A tryptophan lies in the middle of this site, with nonpolar side chains beside it and lysines and arginines around them. It belongs to the target, a bacterial DM2 domain-containing protein, which here faces a 90-residue helical minibinder.

Target: MAKATAKETPTKKAEAPAPKKAAKPAPKKAAQKTSGKTPDGKANSGIMAPLNVSADLAKIVGKEPLPRTQIIKKIWDYIKANDLQDKENRRMINADKDLKVVFDGKDQVSMFELAKVVNNHVKK

Starting binder: SEEKMRRAERIKRRLRRLFKEYEELKKLVPEENPDFQELREYYEFFQVMYEMLKESPEKFDFEDLELLEEIMEEFWEKFRKLRRKVRRQQ

Folding the sequences together gives this model.
Amino acid sequence: MAKATAKETPTKKAEAPAPKKAAKPAPKKAAQKTSGKTPDGKANSGIMAPLNVSADLAKIVGKEPLPRTQIIKKIWDYIKANDLQDKENRRMINADKDLKVVFDGKDQVSMFELAKVVNNHVKK
Amino acid sequence: SEEKMRRAERIKRRLRRLFKEYEELKKLVPEENPDFQELREYYEFFQVMYEMLKESPEKFDFEDLELLEEIMEEFWEKFRKLRRKVRRQQ
Repeated sequence: MAKATAKETPTKKAEAPAPKKAAKPAPKKAAQKTSGKTPDGKANSGIMAPLNVSADLAKIVGKEPLPRTQIIKKIWDYIKANDLQDKENRRMINADKDLKVVFDGKDQVSMFELAKVVNNHVKK
Repeated sequence: SEEKMRRAERIKRRLRRLFKEYEELKKLVPEENPDFQELREYYEFFQVMYEMLKESPEKFDFEDLELLEEIMEEFWEKFRKLRRKVRRQQ
């Protein structure tokens, strides 16, 4: 029913002006690396885009910008190294002092909530 | 350890299928749908697990692999429920 905004139909992706009409004769080597833009920067817009981390999160994952999945992977490594999974329910993570700051003060979060709470500690 | 590695490989294969099915359902469901947002949480978790299984499978013990399989079953139950709703509306 409400397809008025759906005009952003998913089929729109092909309309990207990605035709390679090299109708212009110029690019001796002025061809910037990607002729002005990559036709689909989807790889950098999703989970692969590097993110800057907060100082609090950097104590756990380091300061280098990383894709969100890599940040979560490093948090997982921290959790395993410090044995923070709850013994009775391994899906739950018991925060230590440093991780609790990242969890916005919560003592326990689920593995799924990990991705959500991390969002407060990363920036594009 | 050989048995663990075979299980890890099986899980990776199943995750690749899960990702494909998720992406297909994503095309049919509004992003703000609460049931889909729940599946998205699973999907993001699985992407991390998949990368870790590729890079460092030895970091997973049998209990981790069993837990991962259980969580995948939960995903599929929720996925099928949402897919049925979507098909009824189509």

All structures and binding outcomes are computed by a model, not measured. Each design is compared with the reference, the best design so far. Swaps always change the binder, and three-letter residue names are the target's unless marked otherwise.

## Design 1

The swaps are glutamate 44 to glutamine and methionine 49 to isoleucine in helix 2, and aspartate 61 to tryptophan in a loop. Position 44 grazes Arg68, 49 has no steady partner, and 61 grazes Arg90. Under these swaps, the predicted interface becomes weaker. The model cannot place the binder reliably; losing two negative charges near a basic surface may contribute.

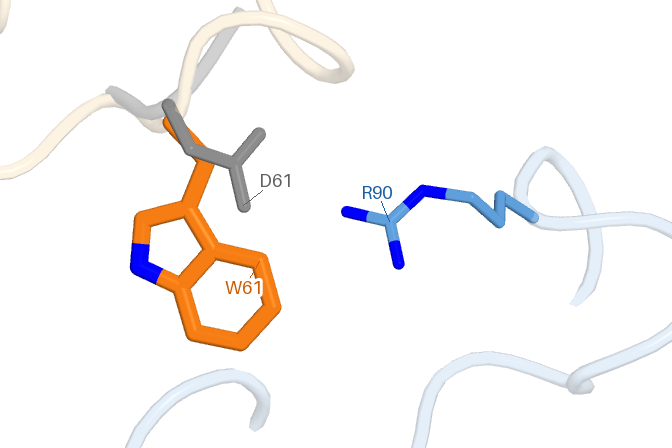
Aspartate 61 to tryptophan, overlaid on the earlier pose near Arg90, with the old side chain gray, the new orange and the target blue. The close-ups each come from a single predicted structure, whose polar contacts are dashed; the text follows the consensus of the predictions, so the two can differ.

## Design 2

Glutamate 41 to leucine replaces a helix 2 residue that forms a salt bridge with Lys116. The predicted call: no real difference. Leucine finds no lasting contact, so the bridge appears dispensable.

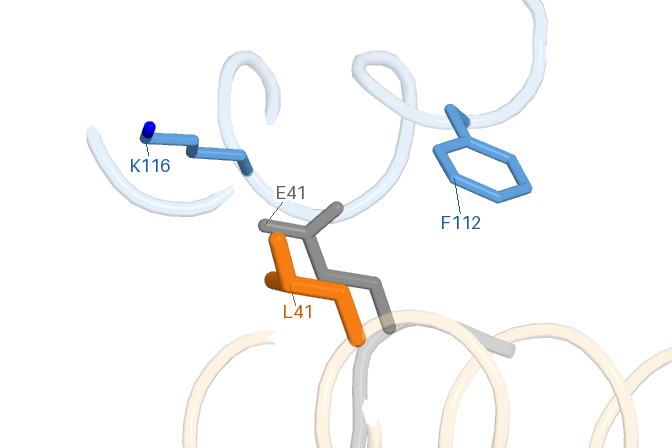
Glutamate 41 to leucine, with Phe112 and Lys116.

## Design 3

Glutamate 63 to methionine alters a helix 3 residue that lies against Arg90 and pairs with its charge. If this swap goes ahead, the reference is expected to be matched. Methionine still rests on Arg90, and that packing may suffice without the charge.

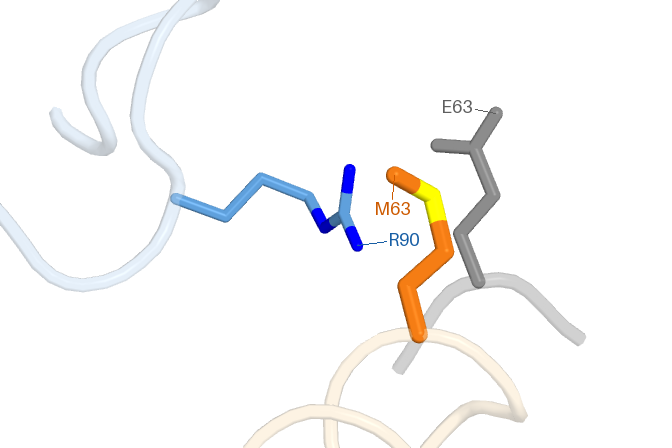
Glutamate 63 to methionine, with Arg90.

## Design 4

Glutamate 41 to serine and lysine 59 to tyrosine remove salt bridges to Lys116 and Asp77, while isoleucine 71 to glutamate changes a helix 3 contact with Phe112. Under these swaps, modelled binding weakens. No dependable pose emerges. A charge pressed against an aromatic ring is a plausible cost, though nothing isolates it.

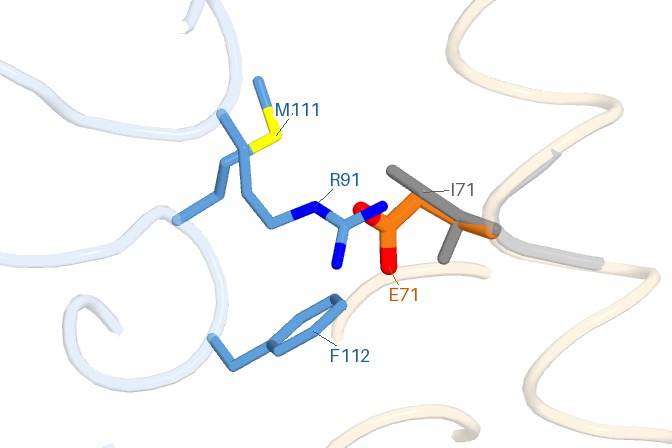
Isoleucine 71 to glutamate, overlaid on the earlier pose near Arg91, Met111 and Phe112.

## Design 5

Tyrosine 42 to lysine and glutamate 51 to tyrosine both fall in helix 2, where 42 touches Phe112 and 51 has no steady partner. The predicted call: better, making this the reference. The pose shifts, lysine keeps the Phe112 contact, and the new tyrosine settles on Ile47 and Thr69. The binder's Glu70 also pairs with Arg91. The added aromatic packing probably helps, but the swaps share the credit.

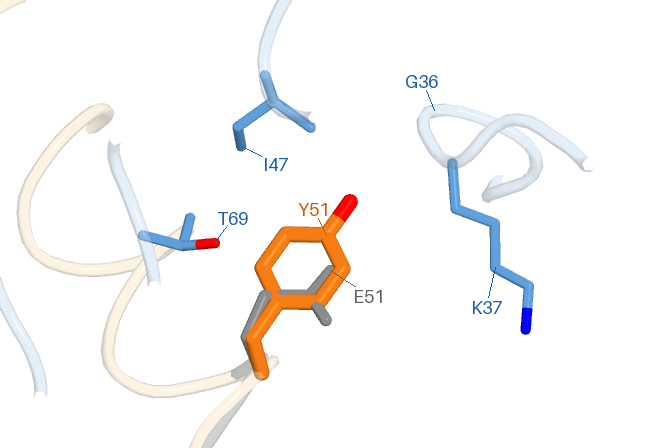
Glutamate 51 to tyrosine, the old binder overlaid on the new pose, with Ile47 and Thr69.

## Design 6

The swaps are glutamine 47 to arginine, glutamate 63 to aspartate and isoleucine 71 to threonine. Position 47 now lacks a steady contact, 63 bridges to Arg90, and 71 touches Phe112. If they go ahead, the reference is predicted to be outperformed, so they are kept. Arginine finds no partner, aspartate only brushes Arg90, and threonine meets Met111 and Phe112. The smaller side chains may let the binder reseat: it shifts, bringing its Phe45 onto Trp76, its Phe46 onto Phe112 and its Val48 onto Thr69.

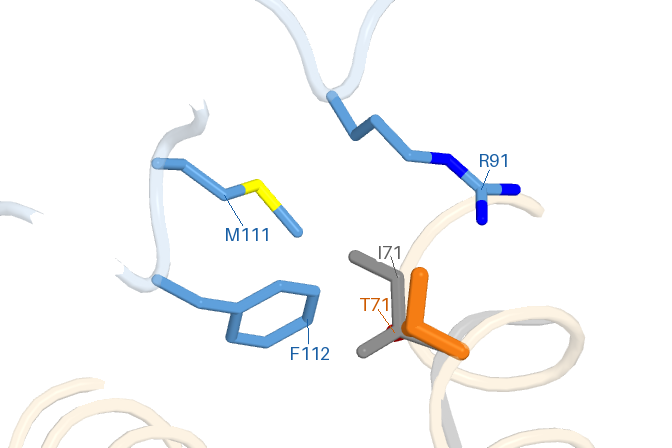
Isoleucine 71 to threonine, the old binder overlaid on the new pose, with Arg91, Met111 and Phe112.

## Design 7

This design combines lysine 42 to glutamine, valine 48 to isoleucine and threonine 71 to leucine. Positions 42 and 71 touch Phe112, 71 also meets Met111, and 48 covers Thr69, Ile72 and Lys73. Under these swaps, the computed interface becomes weaker. Isoleucine retains only Ile72, leucine trades Met111 for Arg91, and the binder's Phe45 leaves Trp76. New loop contacts apparently cannot repay the lost central packing.

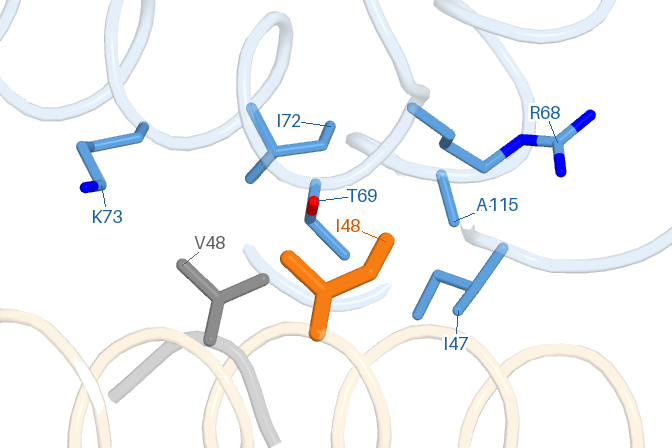
Valine 48 to isoleucine, with Thr69, Ile72 and Lys73.

## Design 8

Phenylalanine 45 to valine changes a helix 2 residue spanning Trp76, Met111 and Phe112, and glutamate 74 to aspartate shortens the helix 3 partner of Arg91. The predicted call: much worse. The salt bridge survives, but valine reaches only Phe112, which points to the missing ring as the likelier cause.

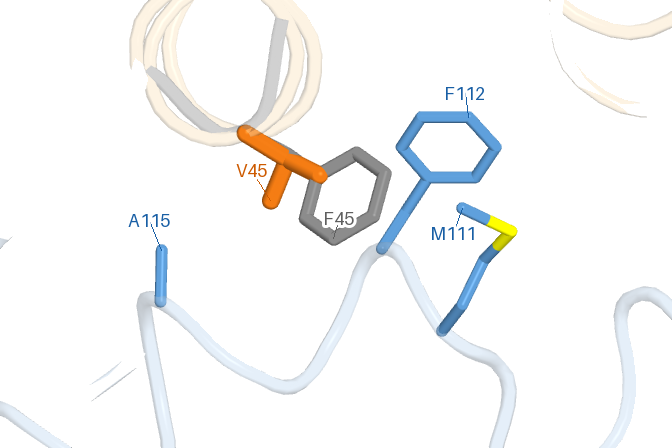
Phenylalanine 45 to valine, the old binder overlaid on the new pose, with Met111, Phe112 and Ala115.

## Design 9

The swaps are valine 48 to glutamine, leucine 67 to tyrosine and threonine 71 to tryptophan. Position 48 faces Thr69, Ile72 and Lys73; 67, in helix 3, touches Arg90, Arg91 and Met111; and 71 meets Met111 and Phe112. If they go ahead, the reference is expected to remain the far better binder. Both rings reach Trp76, and tyrosine hydrogen-bonds to Gln85 and Arg90, but the pose shifts and the binder's Met52 loses Trp76. The rings may pry the surfaces apart, while glutamine puts a polar group against Ile47 and Ile72.

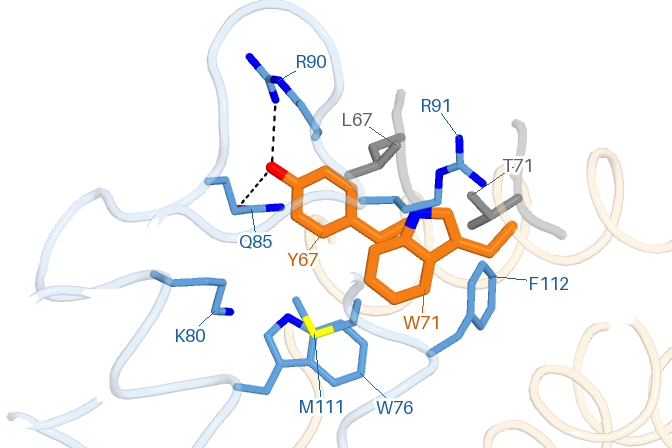
Leucine 67 to tyrosine and threonine 71 to tryptophan, with Trp76, Gln85, Arg90, Met111 and Phe112.

## Design 10

Glutamate 41 to aspartate shortens the partner of Lys116. With it come phenylalanine 45 to leucine and leucine 67 to phenylalanine, altering two residues that share Met111. Under these swaps, the predicted interface becomes much weaker. The binder's placement is uncertain, but a ring at 67 evidently does not rescue this combination.

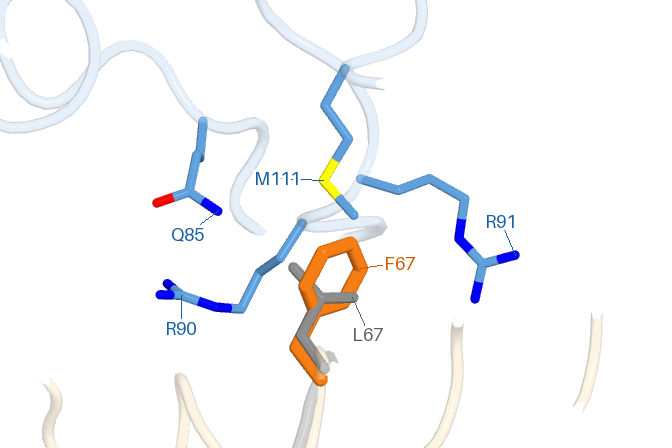
Leucine 67 to phenylalanine, overlaid on the earlier pose near Gln85, Arg90, Arg91 and Met111.

## Design 11

Glutamate 41 to lysine reverses the charge facing Lys116, and phenylalanine 45 to leucine again removes the ring beside Trp76, Met111 and Phe112. The predicted call: much worse. Again the model settles on no trustworthy pose. The shared leucine is suspect, although repulsion from Lys116 could contribute.

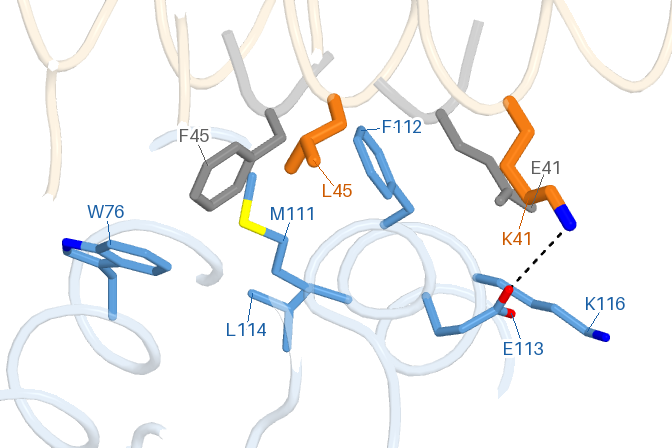
Phenylalanine 45 to leucine and glutamate 41 to lysine, with Trp76, Met111, Phe112 and Lys116.

## Design 12

Phenylalanine 45 to tryptophan enlarges that same ring, while glutamate 74 to glutamine neutralizes the partner of Arg91. If they go ahead, the reference is predicted to stay far ahead. Tryptophan reaches Ile72 and Leu114, but both it and the binder's Phe46 lose Phe112, and glutamine merely skims Arg91. With valine and leucine also faring badly, position 45 seems to need phenylalanine's particular shape.

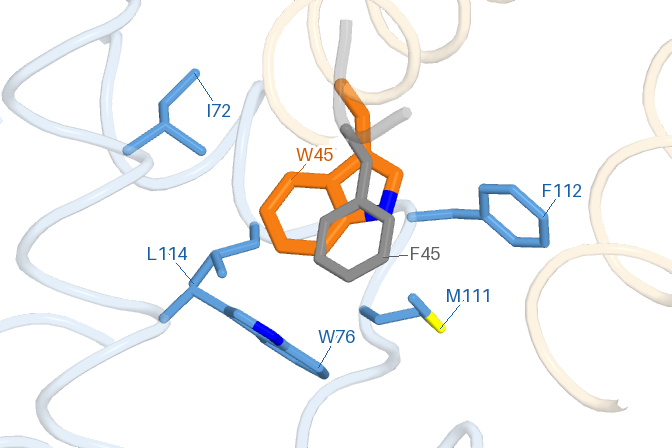
Phenylalanine 45 to tryptophan, with Ile72, Trp76, Met111, Phe112 and Leu114.

## Design 13

Phenylalanine 46 to methionine replaces a helix 2 contact with Phe112, and aspartate 63 to asparagine changes a residue grazing Arg90. Under these swaps, modelled binding becomes much weaker. Methionine loses Phe112, while asparagine gains a backbone hydrogen bond with Arg90. Either the lost ring or the lost charge could matter, though an uncharged 63 was tolerated earlier.

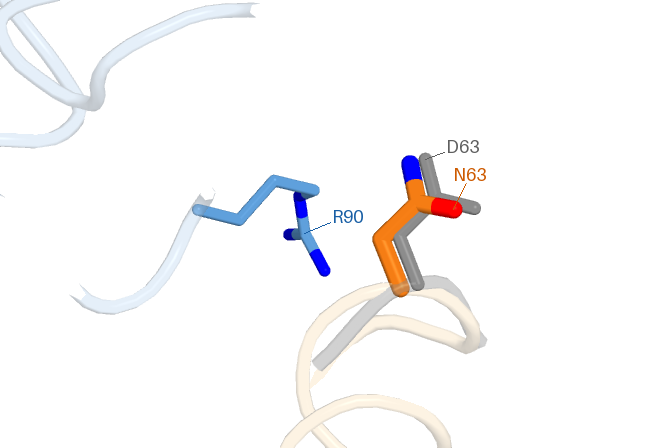
Aspartate 63 to asparagine, the old binder overlaid on the new pose, with Arg90.

## Design 14

Aspartate 63 to asparagine returns beside Arg90, joined by glutamate 41 to alanine, opposite Lys116, and leucine 67 to methionine, against Arg90, Arg91 and Met111. The predicted call: much worse. Methionine trades Arg91 for Trp76, alanine loses the salt bridge, and several helix 2 contacts disappear. Asparagine makes the same hydrogen bond as before and may itself be unfavorable, but is never tested alone.

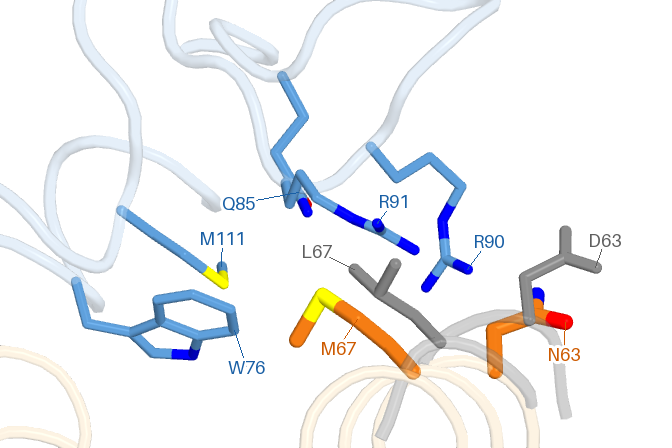
Leucine 67 to methionine and aspartate 63 to asparagine, with Trp76, Arg90, Arg91 and Met111.

## Design 15

Aspartate 64 to threonine removes a helix 3 charge that pairs with Lys80 and Arg90. If it goes ahead, the reference is expected to be outperformed, and this design takes over. Threonine hydrogen-bonds to Lys80, the binder's Asp61 picks up the salt bridge to that lysine, and its Thr71 reaches Arg91. This lone swap earns the credit, perhaps because a neutral group is easier to bury while a neighbor supplies the charge.

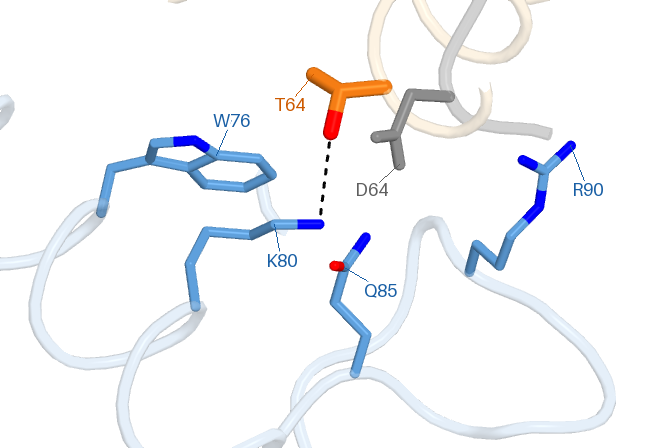
Aspartate 64 to threonine, with Trp76, Lys80 and Arg90.

## Design 16

Helix 2 receives glutamate 44 to asparagine, valine 48 to leucine and methionine 52 to valine. Position 44 rests on Ala115; 48 on Thr69, Ile72 and Lys73; and 52 on Lys73 and Trp76. Under these swaps, the predicted interface becomes stronger, giving a new reference. Leucine spans Ile47, Arg68, Ile72 and Ala115, valine covers Thr69 and Lys73, and asparagine only brushes Ala115. The binder's Phe45 trades Trp76 for Ile72, and its Glu41 leaves Lys116 for Phe112 and Glu113. Leucine may fill this patch better than isoleucine or glutamine, though its effect is not isolated.

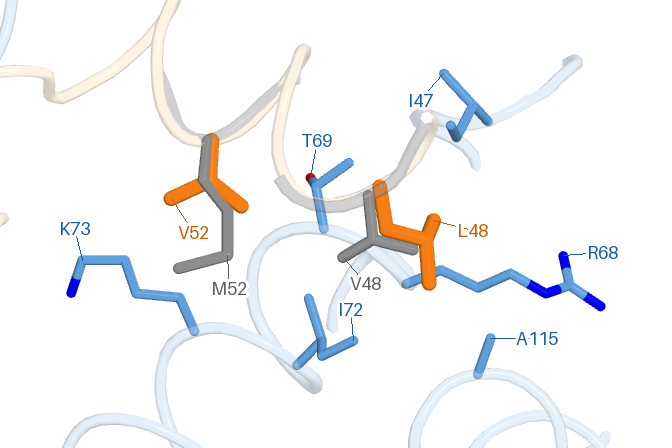
Valine 48 to leucine and methionine 52 to valine, the old binder overlaid on the new pose, with Ile47, Thr69, Ile72, Lys73 and Ala115.

## Design 17

Glutamate 41 to glutamine, against Phe112 and Glu113, accompanies two loop swaps: serine 56 to histidine, without a steady partner, and lysine 59 to serine, grazing Lys73. The predicted call: no real difference. Glutamine keeps both contacts, histidine skims Gln70, and the new serine makes a backbone hydrogen bond with Lys73. The binder's Glu55 loses its bond to Gln70, so small gains and losses may cancel.

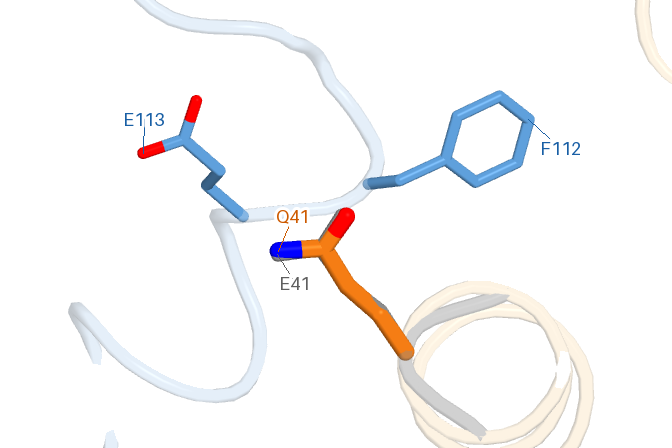
Glutamate 41 to glutamine, the old binder overlaid on the new pose, with Phe112 and Glu113.

## Design 18

Arginine 17 to glutamine, in helix 1, joins serine 56 to histidine; neither old residue steadily touches the target. If they go ahead, the reference is predicted to be roughly matched. Glutamine makes no lasting contact and histidine only grazes Gln70, presumably too little to matter.

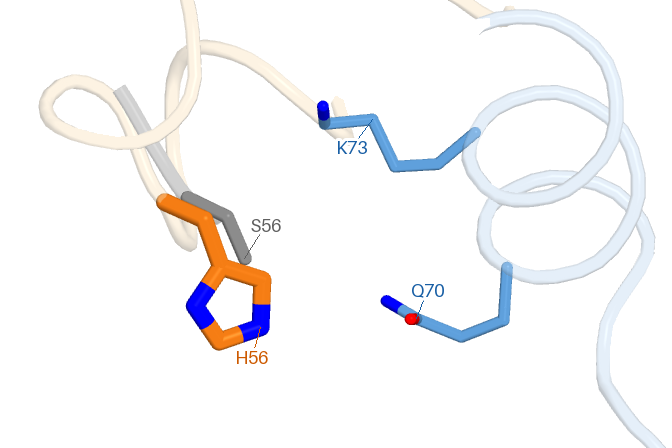
Serine 56 to histidine, with Gln70 and Lys73.

## What the target wants

Design 16 is the overall best, carrying the swaps of designs 5, 6, 15 and 16. It is predicted to bind far better than the start, with a confidently modelled interface.

Final binder: SEEKMRRAERIKRRLRRLFKEYEELKKLVPEENPDFQELREKYNFFRLMYYVLKESPEKFDFDTLELLEETMEEFWEKFRKLRRKVRRQQ

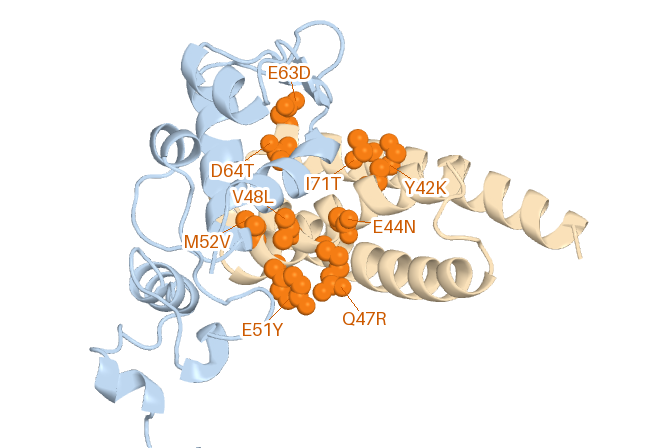
The final complex, target pale blue and binder pale orange, with side chains that differ from the start as orange spheres.

The predictions favor a closely fitted nonpolar center. The binder's Phe45 sits among Ile72, Met111, Phe112 and Leu114, with its Phe46 also on Phe112. Its Leu48, Tyr51 and Val52 cover the patch around Ile47, Thr69 and Ile72. In helix 3, leucine suits position 67 and small, neutral threonine suits 64, beside Trp76, and 71, beside Met111 and Phe112.

At the rim, the binder's Asp61, Asp63, Glu70 and Glu74 complement Lys80, Arg90 and Arg91, although individual salt bridges can be expendable, as at 41 and 64. The predictions disfavor resizing the ring at 45, removing the one at 46, adding bulk at 67 or 71, and placing a charge at 71. Those cautions all come from combined swaps, so they remain inferences.